A protein surface that mixes exposed aromatic rings with acidic side chains poses an awkward chemical problem. A binder has to cover the rings, which favor shelter from water, without leaving the nearby carboxylates short of polar partners. The target here, a sequence from a bacterial alpha-glucosidase, presented such a site across several strands and their adjoining loops.

Target sequence: MKLNVNNSPLLKRISMAIAEHEGPGCTLHVSVSGEPVWEKSSNGEEVYVRWLCWSIENGDSELVPPQFEVVSPEITLECLKYDLPHVFSEVSVVVDNDIEV

The starting design was a helical minibinder of 93 residues: MKKFSKKERKKILNRLERLLEEHEKGIDNLEAIEEIREILKKDGSPEGNQLVMNMRILKHLVKKKKKGSKRSKRKIRAIILKSIDFVKKWIEQ

Here is the predicted structure of the unmutated complex.
Amino acid sequence: MKLNVNNSPLLKRISMAIAEHEGPGCTLHVSVSGEPVWEKSSNGEEVYVRWLCWSIENGDSELVPPQFEVVSPEITLECLKYDLPHVFSEVSVVVDNDIEV
Amino acid sequence: MKKFSKKERKKILNRLERLLEEHEKGIDNLEAIEEIREILKKDGSPEGNQLVMNMRILKHLVKKKKKGSKRSKRKIRAIILKSIDFVKKWIEQ
Repeated sequence: MKLNVNNSPLLKRISMAIAEHEGPGCTLHVSVSGEPVWEKSSNGEEVYVRWLCWSIENGDSELVPPQFEVVSPEITLECLKYDLPHVFSEVSVVVDNDIEV
Repeated sequence: MKKFSKKERKKILNRLERLLEEHEKGIDNLEAIEEIREILKKDGSPEGNQLVMNMRILKHLVKKKKKGSKRSKRKIRAIILKSIDFVKKWIEQ
């Protein structure tokens, strides 16, 4: 699957955050759960999702603190590693395994 | 489905604030996290369901944390703070 800003509200939010904090040494960190999970949606429905976490840092400075999202199960670690550097070519992109700590 | 009263929502807030306080001291209490999640599961409201998911993410982060990792601490703090802010808004509804 191919990701782009026009197709994803998540990518639009990340793009806007990058634009607000743009500068040398800026790094986008993204991680996603390695296995999909069943979660209960706000209206009580069971949905099959992955947890995703993203943040923006510059060295030790936290420009955007960790943001937690749910995404489609097809948004895998491999998908992000392949696509995200092309989408956000103006910053360093680091994609971590599973929502690592 | 039982809706939480403002008093019950404040009790959740107090528990979350204690989690944050302990976290700042380097303590991430898995038992307390699970207790909060179990209490919230009884609510069934959209707000309760979101907070249950937050507690599952928090539990996962604490179980997977690497000692001394700055990024681990930032993620754990962020989800606790987000949950606190969410409950504060929930109390005011």

All structures and outcomes here came from computational prediction, and none was checked by experiment.

The binder met the target with its third and fourth helices. Helix 3 ran past the target's S42, K40, E39 and W51, while helix 4 faced its H29, S31, P66 and the acidic group of E57, D60 and E62. Both helices touched target F68. Each variant was made from the best design so far and compared with it.

## Variant 1: R71→L/S72→W/K75→F

Three polar residues on binder helix 4 became hydrophobic. R71 had hydrogen-bonded to target H29 and paired with E57, while K75 had hydrogen-bonded to target S31 and lain against C53, P66 and F68. Binder S72 had no regular partner.

Predicted affinity decreased sharply, and no reliable binding arrangement emerged. Neither leucine nor phenylalanine could reproduce the polar bonds they displaced, a plausible cause, although the mutations were not tested separately.

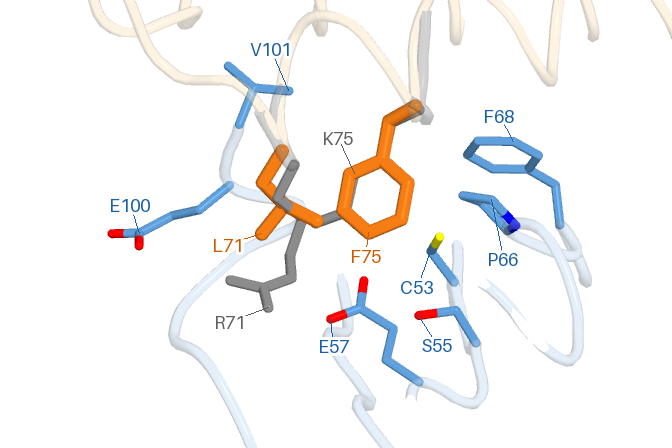
K75→F and R71→L overlaid on the earlier design's pose near target C53, E57, P66 and F68, with old side chains in gray, new ones in orange and target residues in blue. Throughout, dashed lines are the polar contacts of just the one model drawn; a bond that most other predictions lack is treated as absent in the text.

## Variant 2: R56→F/L61→F/R74→H

Binder R56 had formed a salt bridge with target E39 and leaned on W51, and binder L61 had touched target F68. The binder's R74 had engaged the target's E57, E62 and D60 backbone.

This combination was predicted to destabilize the complex severely, leaving the binder's placement uncertain. Removing two positive charges that faced acidic residues probably cost more than the new rings could repay.

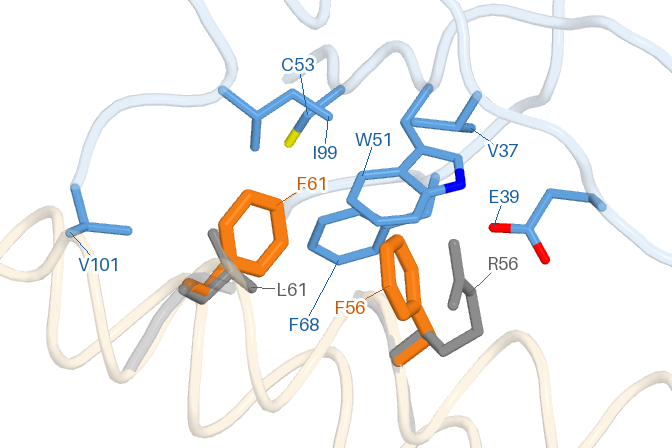
R56→F and L61→F superimposed on the earlier pose, near target E39, W51 and F68.

## Variant 3: R71→T/R74→Q/K82→V

Binder R71 and R74 had shared target E57 as a salt-bridge partner, with R74 also reaching target E62. Binder K82 had made no lasting contact.

The result was a large decrease in predicted affinity. No trustworthy pose remained to inspect, but the loss of three positive charges likely left helix 4 poorly matched to the acidic patch.

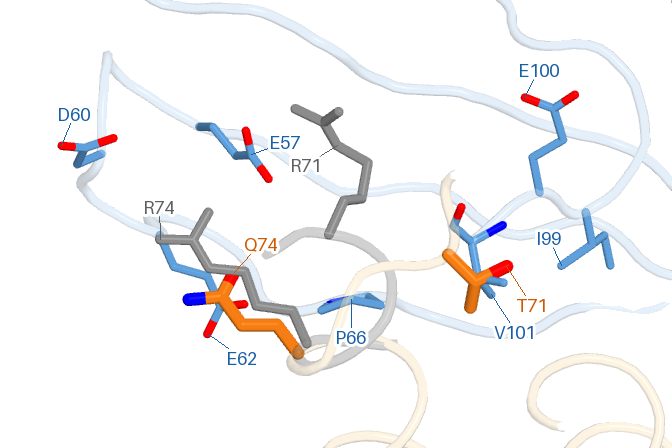
R74→Q and R71→T placed on the earlier pose, beside target E57, D60 and E62.

## Variant 4: P46→V/N49→S/K66→W

Early in binder helix 3, P46 had rested on target S42 and N49 on target K40. K66, in the binder loop after that helix, had no steady partner.

Predicted affinity fell steeply, and the binder could not be positioned with confidence. Serine may have been too short to replace asparagine, or losing proline may have altered the start of the helix. The bulky tryptophan could also have contributed.

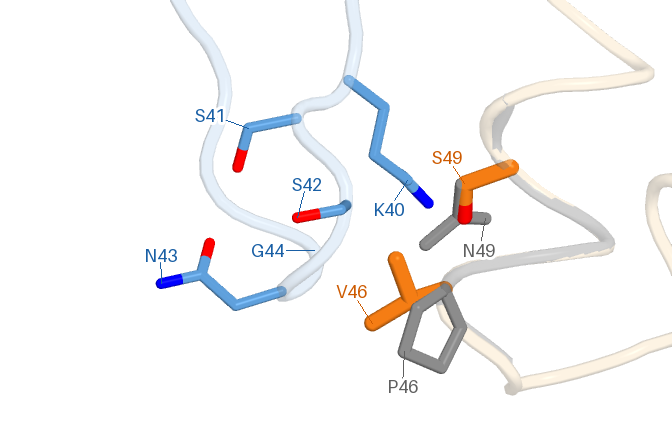
N49→S and P46→V overlaid on the earlier pose, alongside target K40 through G44.

## Variant 5: R74→N

This mutation changed only binder R74, the helix 4 residue that had paired with target E57 and E62 and hydrogen-bonded to the backbone of target D60.

On its own, it was predicted to destabilize the complex greatly, and no dependable pose was found. Asparagine can donate hydrogen bonds, but it lacks the charge and reach that this acidic cluster appeared to need. Losing R74 might therefore have been enough to undermine variants 2 and 3 as well.

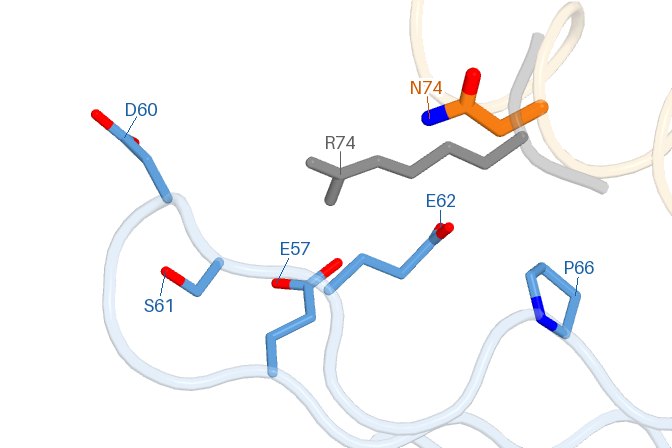
R74→N with target E57, D60, E62 and P66.

## Variant 6: M53→A/R56→H/E92→K

On binder helix 3, M53 had touched target E39 and V70, while R56 had paired with target E39 and lain against W51. Binder E92 had no regular target contact.

Predicted affinity increased, and all three mutations were carried forward. A53 still touched target E39 but no longer V70. H56 hydrogen-bonded to E39 and fitted against both E39 and W51, while K92 stayed out of contact.

Smaller side chains may have let the helix settle more snugly. In keeping with that, binder N49 and H60 now hydrogen-bonded to the target backbone at S42 and V101, respectively.

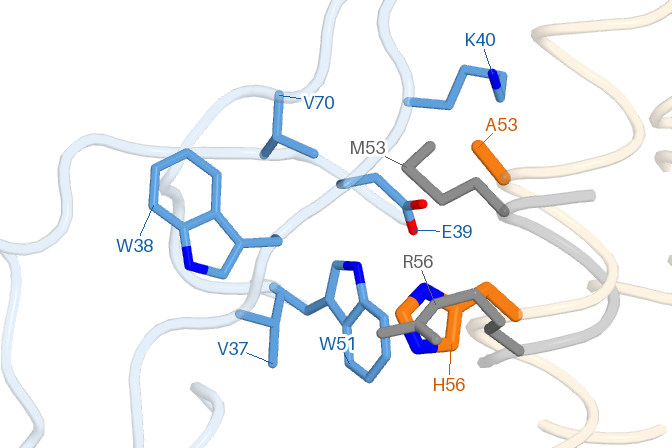
R56→H and M53→A with target E39, W51 and V70.

## Variant 7: A53→K/K75→L/I79→Y

Binder A53 had sat against target E39, and binder I79 against target F68. The binder's K75 had supplied the hydrogen bond to target S31 while lying across C53, P66 and F68.

A large drop in predicted affinity followed, with no convincing arrangement of the two chains. Leucine could not make the hydrogen bond, and the larger residues at 53 and 79 may have crowded the interface.

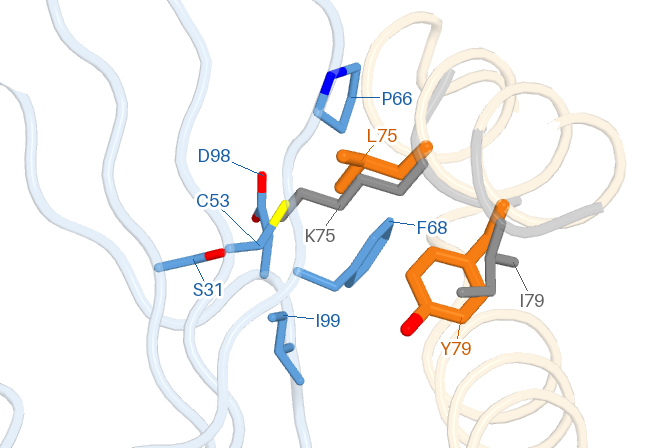
K75→L and I79→Y superimposed on the earlier pose, near target S31, C53, P66 and F68.

## Variant 8: N49→G/I57→N/R74→Q

Binder N49 had touched target K40 and bonded to the S42 backbone. The binder's I57 had spanned target W51 and F68, and its R74 had held the acidic cluster.

These mutations were predicted to destabilize the complex heavily, and the pose became unreliable. Losing R74 was a likely cause, given variant 5. Putting a polar amide against two aromatic rings and removing the side chain at 49 may have added to the cost.

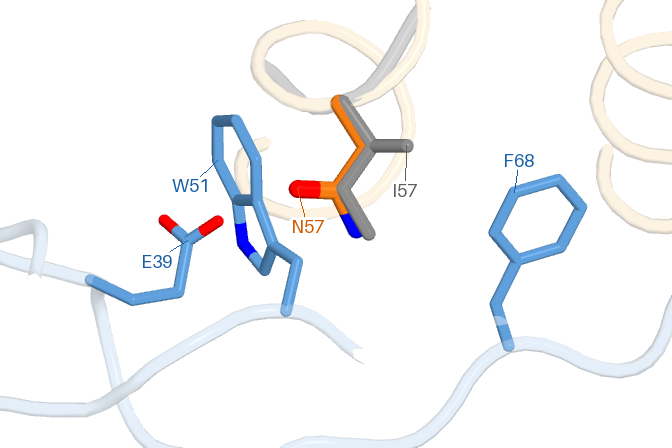
I57→N placed on the earlier pose, with target E39, W51 and F68.

## Variant 9: L20→V

L20, in binder helix 1, had made no consistent contact with the target.

Predicted affinity was essentially unchanged, and the mutation was not kept. Valine also stayed clear of the target, which probably explained the indifference. Binder R74 gained some packing against target E62 without evident benefit.

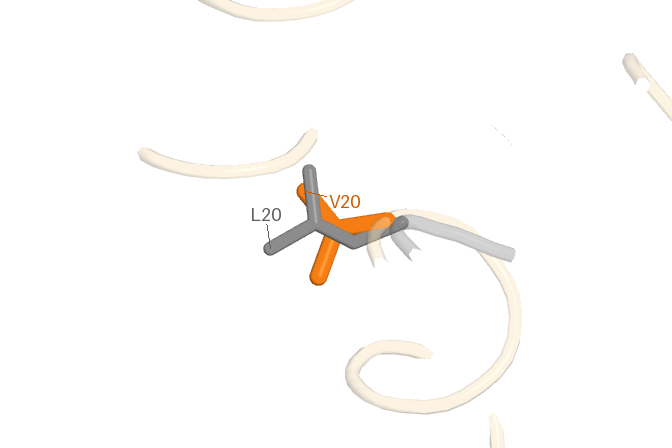
L20→V, with no target residue near enough to show.

## Variant 10: K42→E

This mutation reversed the charge of K42, a residue of binder helix 2 without a regular target partner.

The complex was predicted to be about as stable as before, so lysine stayed. E42 found no partner either, though binder R74 picked up contacts with target E62 and P66. Positive charge seemed to matter mainly where it met the target directly.

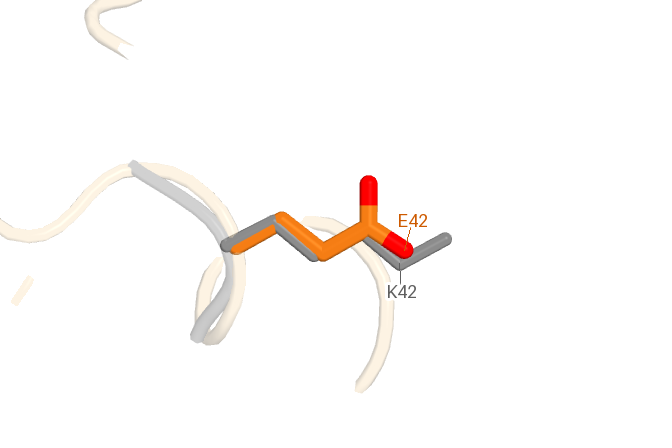
K42→E, with no target residue within drawing distance.

## Variant 11: N49→Q

Binder N49 had nestled against target K40 and S42 and hydrogen-bonded to the S42 backbone. Glutamine offered the same amide on a chain one carbon longer.

Predicted affinity decreased greatly. Q49 only grazed target K40 and S41, the backbone bond was gone, and binder A53 and H56 lost their packing against target E39. The extra length probably misplaced the amide and disturbed the seating of the next helical turns.

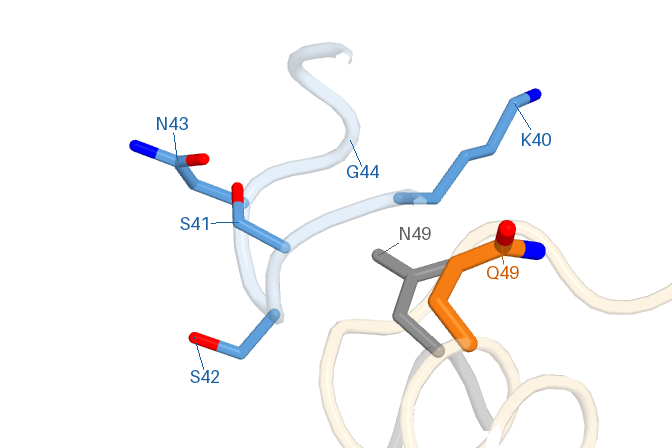
N49→Q beside target K40, S41 and S42.

## Variant 12: N49→Q/L61→Y/K75→R

The same replacement of binder N49, the partner of target S42, came with two others. Binder L61 and K75 had both touched target F68, and K75 had also bonded to target S31.

The set was predicted to destabilize the complex strongly. Y61 kept F68 and reached target I99, but Q49 had no stable contact. R75 retained target C53 and P66 while losing S31 and F68, and binder H56 lost its packing on target E39. Q49 alone could have accounted for the decline, so the effects of the other two remained unclear.

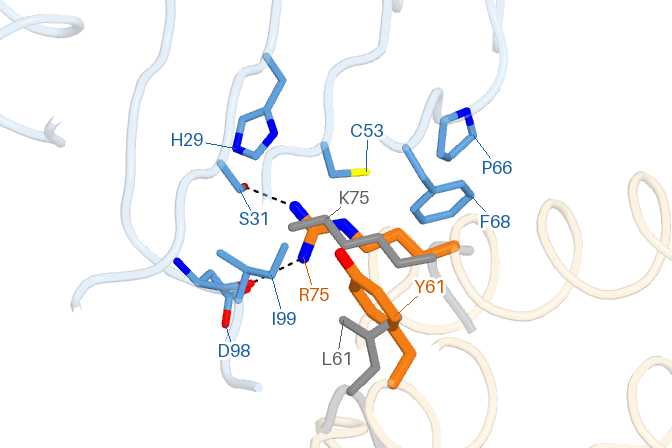
K75→R and L61→Y among target S31, C53, P66, F68 and I99.

## Variant 13: H56→R

Binder H56, which had hydrogen-bonded to target E39 and rested on E39 and W51, reverted to the starting arginine.

Predicted affinity dropped substantially. R56 restored the salt bridge to E39 but did not pack against W51. Binder N49 also lost its hold on target S42, and binder A53 parted from E39. With alanine at 53, compact histidine apparently allowed a fit along the helix that was worth more than the charge pair.

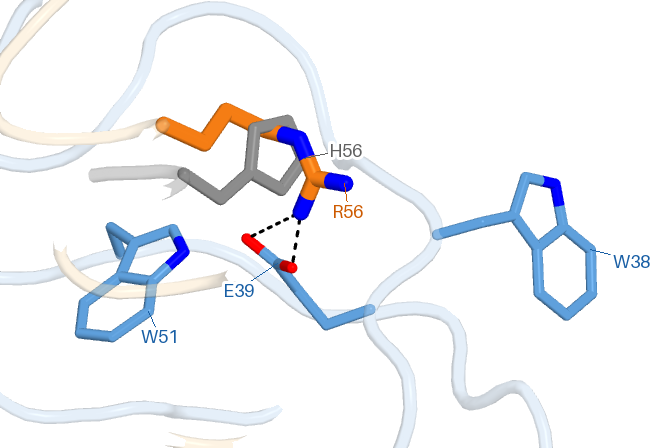
H56→R with target W38, E39 and W51.

## Variant 14: K66→E

In the best design so far, binder loop residue K66 had formed a salt bridge with target D98. This mutation reversed its charge.

There was little change in predicted affinity, and K66 was retained. E66 made no steady contact, suggesting that the lost bridge had contributed little, as is common for charge pairs on flexible loops.

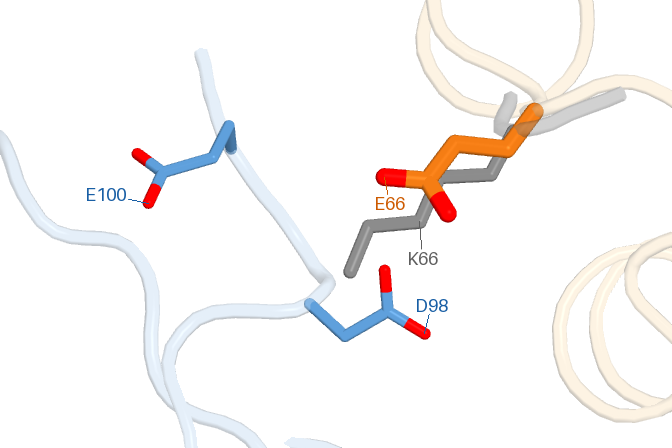
K66→E near target D98 and E100.

## Variant 15: K75→V

Binder K75 had combined a hydrogen bond to target S31 with packing across target C53, P66 and F68.

Valine was predicted to destabilize the complex markedly. It kept those packing partners but lost the hydrogen bond. New bonds from binder R71 to target S31 and S55, and a contact between binder L61 and target I99, did not compensate. The position seemed to need lysine's long reach and charged tip as well as its hydrocarbon stem.

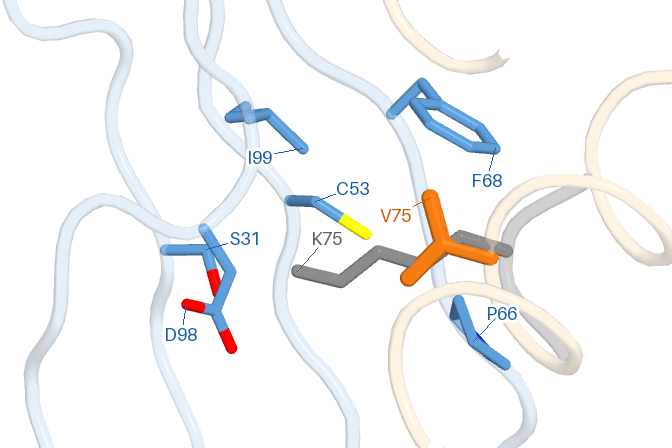
K75→V with target S31, C53, P66 and F68.

## Variant 16: V52→A/A53→L/H60→M

On binder helix 3, V52 had lacked a regular partner and A53 had touched target E39. Binder H60 had lain against target W51 and V101, hydrogen-bonding to the latter's backbone.

The predicted loss of affinity was large. A52 remained out of contact, L53 still met E39, and M60 kept the packing but not the hydrogen bond. That missing bond, the added bulk at 53, or both could have been responsible.

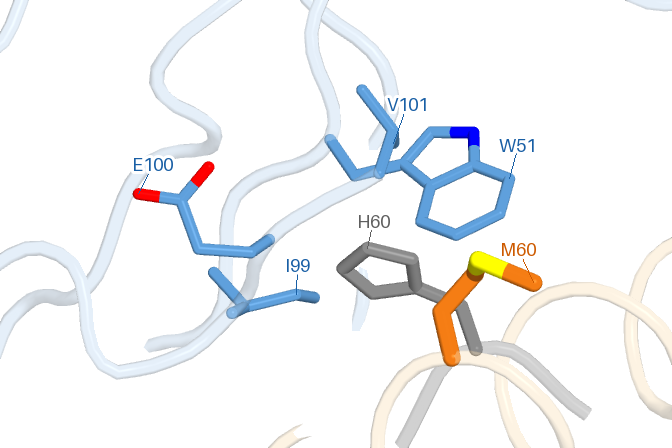
H60→M with target W51, I99, E100 and V101.

## Variant 17: E17→I/V52→Q/K64→N

Neither E17 in binder helix 1 nor V52 in helix 3 had engaged the target consistently. Binder K64, at the end of helix 3, had only brushed target V101.

Together the mutations were predicted to stabilize the complex, and this became the best design so far. N64 settled against target E100, Q52 lightly touched target K40, and I17 made no contact. The amides may have suited the polar rim of the site, but these modest changes did not reveal which mutation mattered.

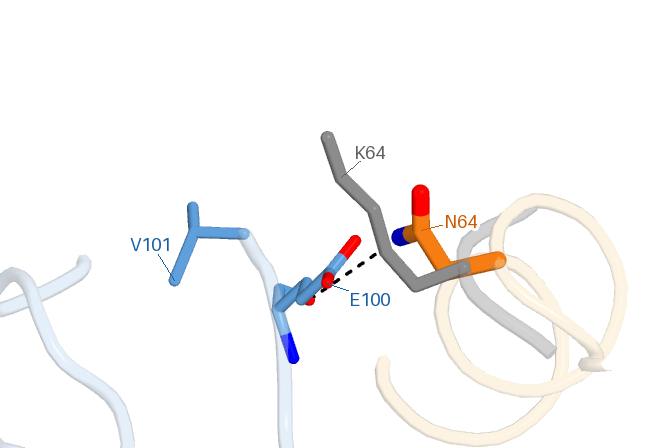
K64→N beside target E100 and V101.

## Variant 18: A53→L/H56→R/L81→K

Binder A53 and H56 had both contacted target E39, with H56 also resting on target W51. Binder L81 had no persistent partner.

Predicted affinity decreased by a wide margin. L53 touched E39, R56 formed a salt bridge with it and lay against W51, and K81 remained unengaged, so the contacts alone did not explain the result. Alongside variants 13 and 16, it suggested that larger residues fitted poorly at 53 and 56.

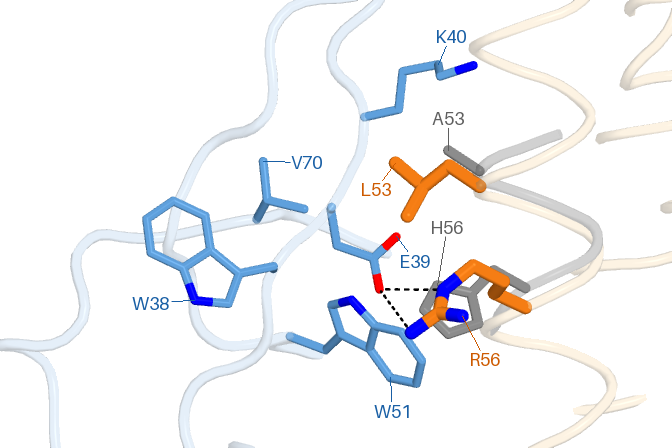
H56→R and A53→L with target E39, K40, W51 and V70.

## Variant 19: I79→M

I79, on binder helix 4, had packed against target F68. Methionine kept the position hydrophobic with a longer, unbranched chain.

Predicted affinity increased, and the mutation was kept. M79 still met F68. Binder K75 gained a hydrogen bond to the backbone of target D98, and binder K66 regained its salt bridge with that residue. Meanwhile K75 lost its packing on F68, and binder N64 its packing on target E100. Flexible methionine may have allowed a small shift toward the target's D98 loop.

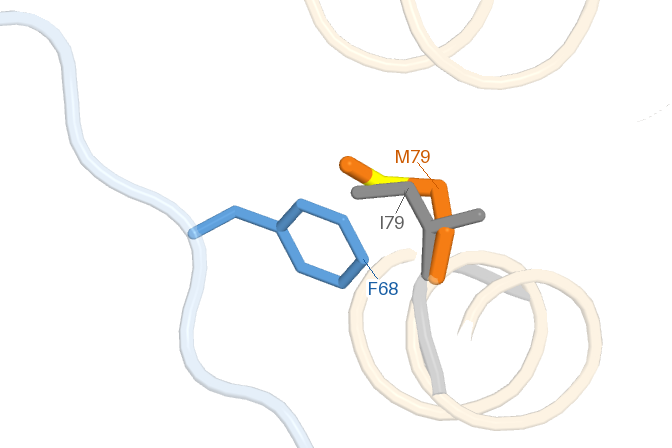
I79→M against target F68.

## The final design and its lessons

Variant 19 was the best design overall, with a predicted affinity far above that of the start. It carried E17→I/V52→Q/M53→A/R56→H/K64→N/I79→M/E92→K.

Final sequence: MKKFSKKERKKILNRLIRLLEEHEKGIDNLEAIEEIREILKKDGSPEGNQLQANMHILKHLVKNKKKGSKRSKRKIRAMILKSIDFVKKWIKQ

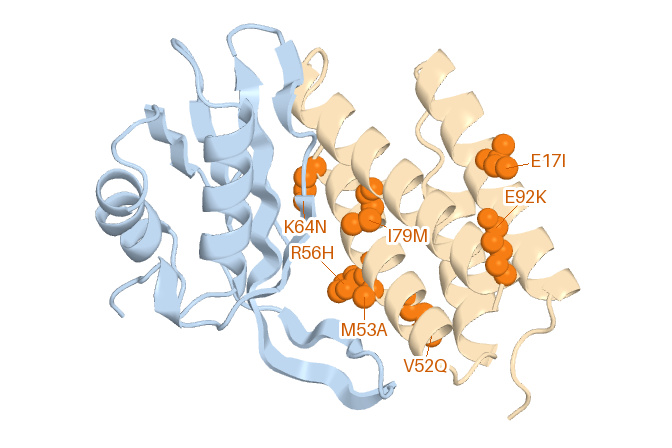
The final complex, with the target in pale blue, the binder in pale orange and side chains that differ from the start as orange spheres.

On binder helix 4, the predictions favored long, positively charged side chains with specific partners. The clearest cases were R74, facing target E57, D60 and E62, and K75, reaching target S31 and D98. Binder R71, against target H29 and E57, fitted the same pattern, though it was never changed alone. Every variant that replaced one of these three fared far worse, whereas charge reversals at binder positions 42 and 66 made little difference.

On helix 3, the predictions favored compact residues and well-placed hydrogen bonds: N49 for the target's S42 backbone and H56 for its E39 and W51. Combined mutations gave weaker support for keeping binder A53 small and H60 polar. Longer substitutes were the thing to avoid, even ones as plausible as glutamine at 49 or arginine at 56.

Between these polar anchors, the favored design covered target W51 and F68 with hydrophobic side chains at binder positions 57, 61 and 79, with methionine preferred over isoleucine at 79. No variant that traded an anchor for a more hydrophobic residue increased predicted affinity.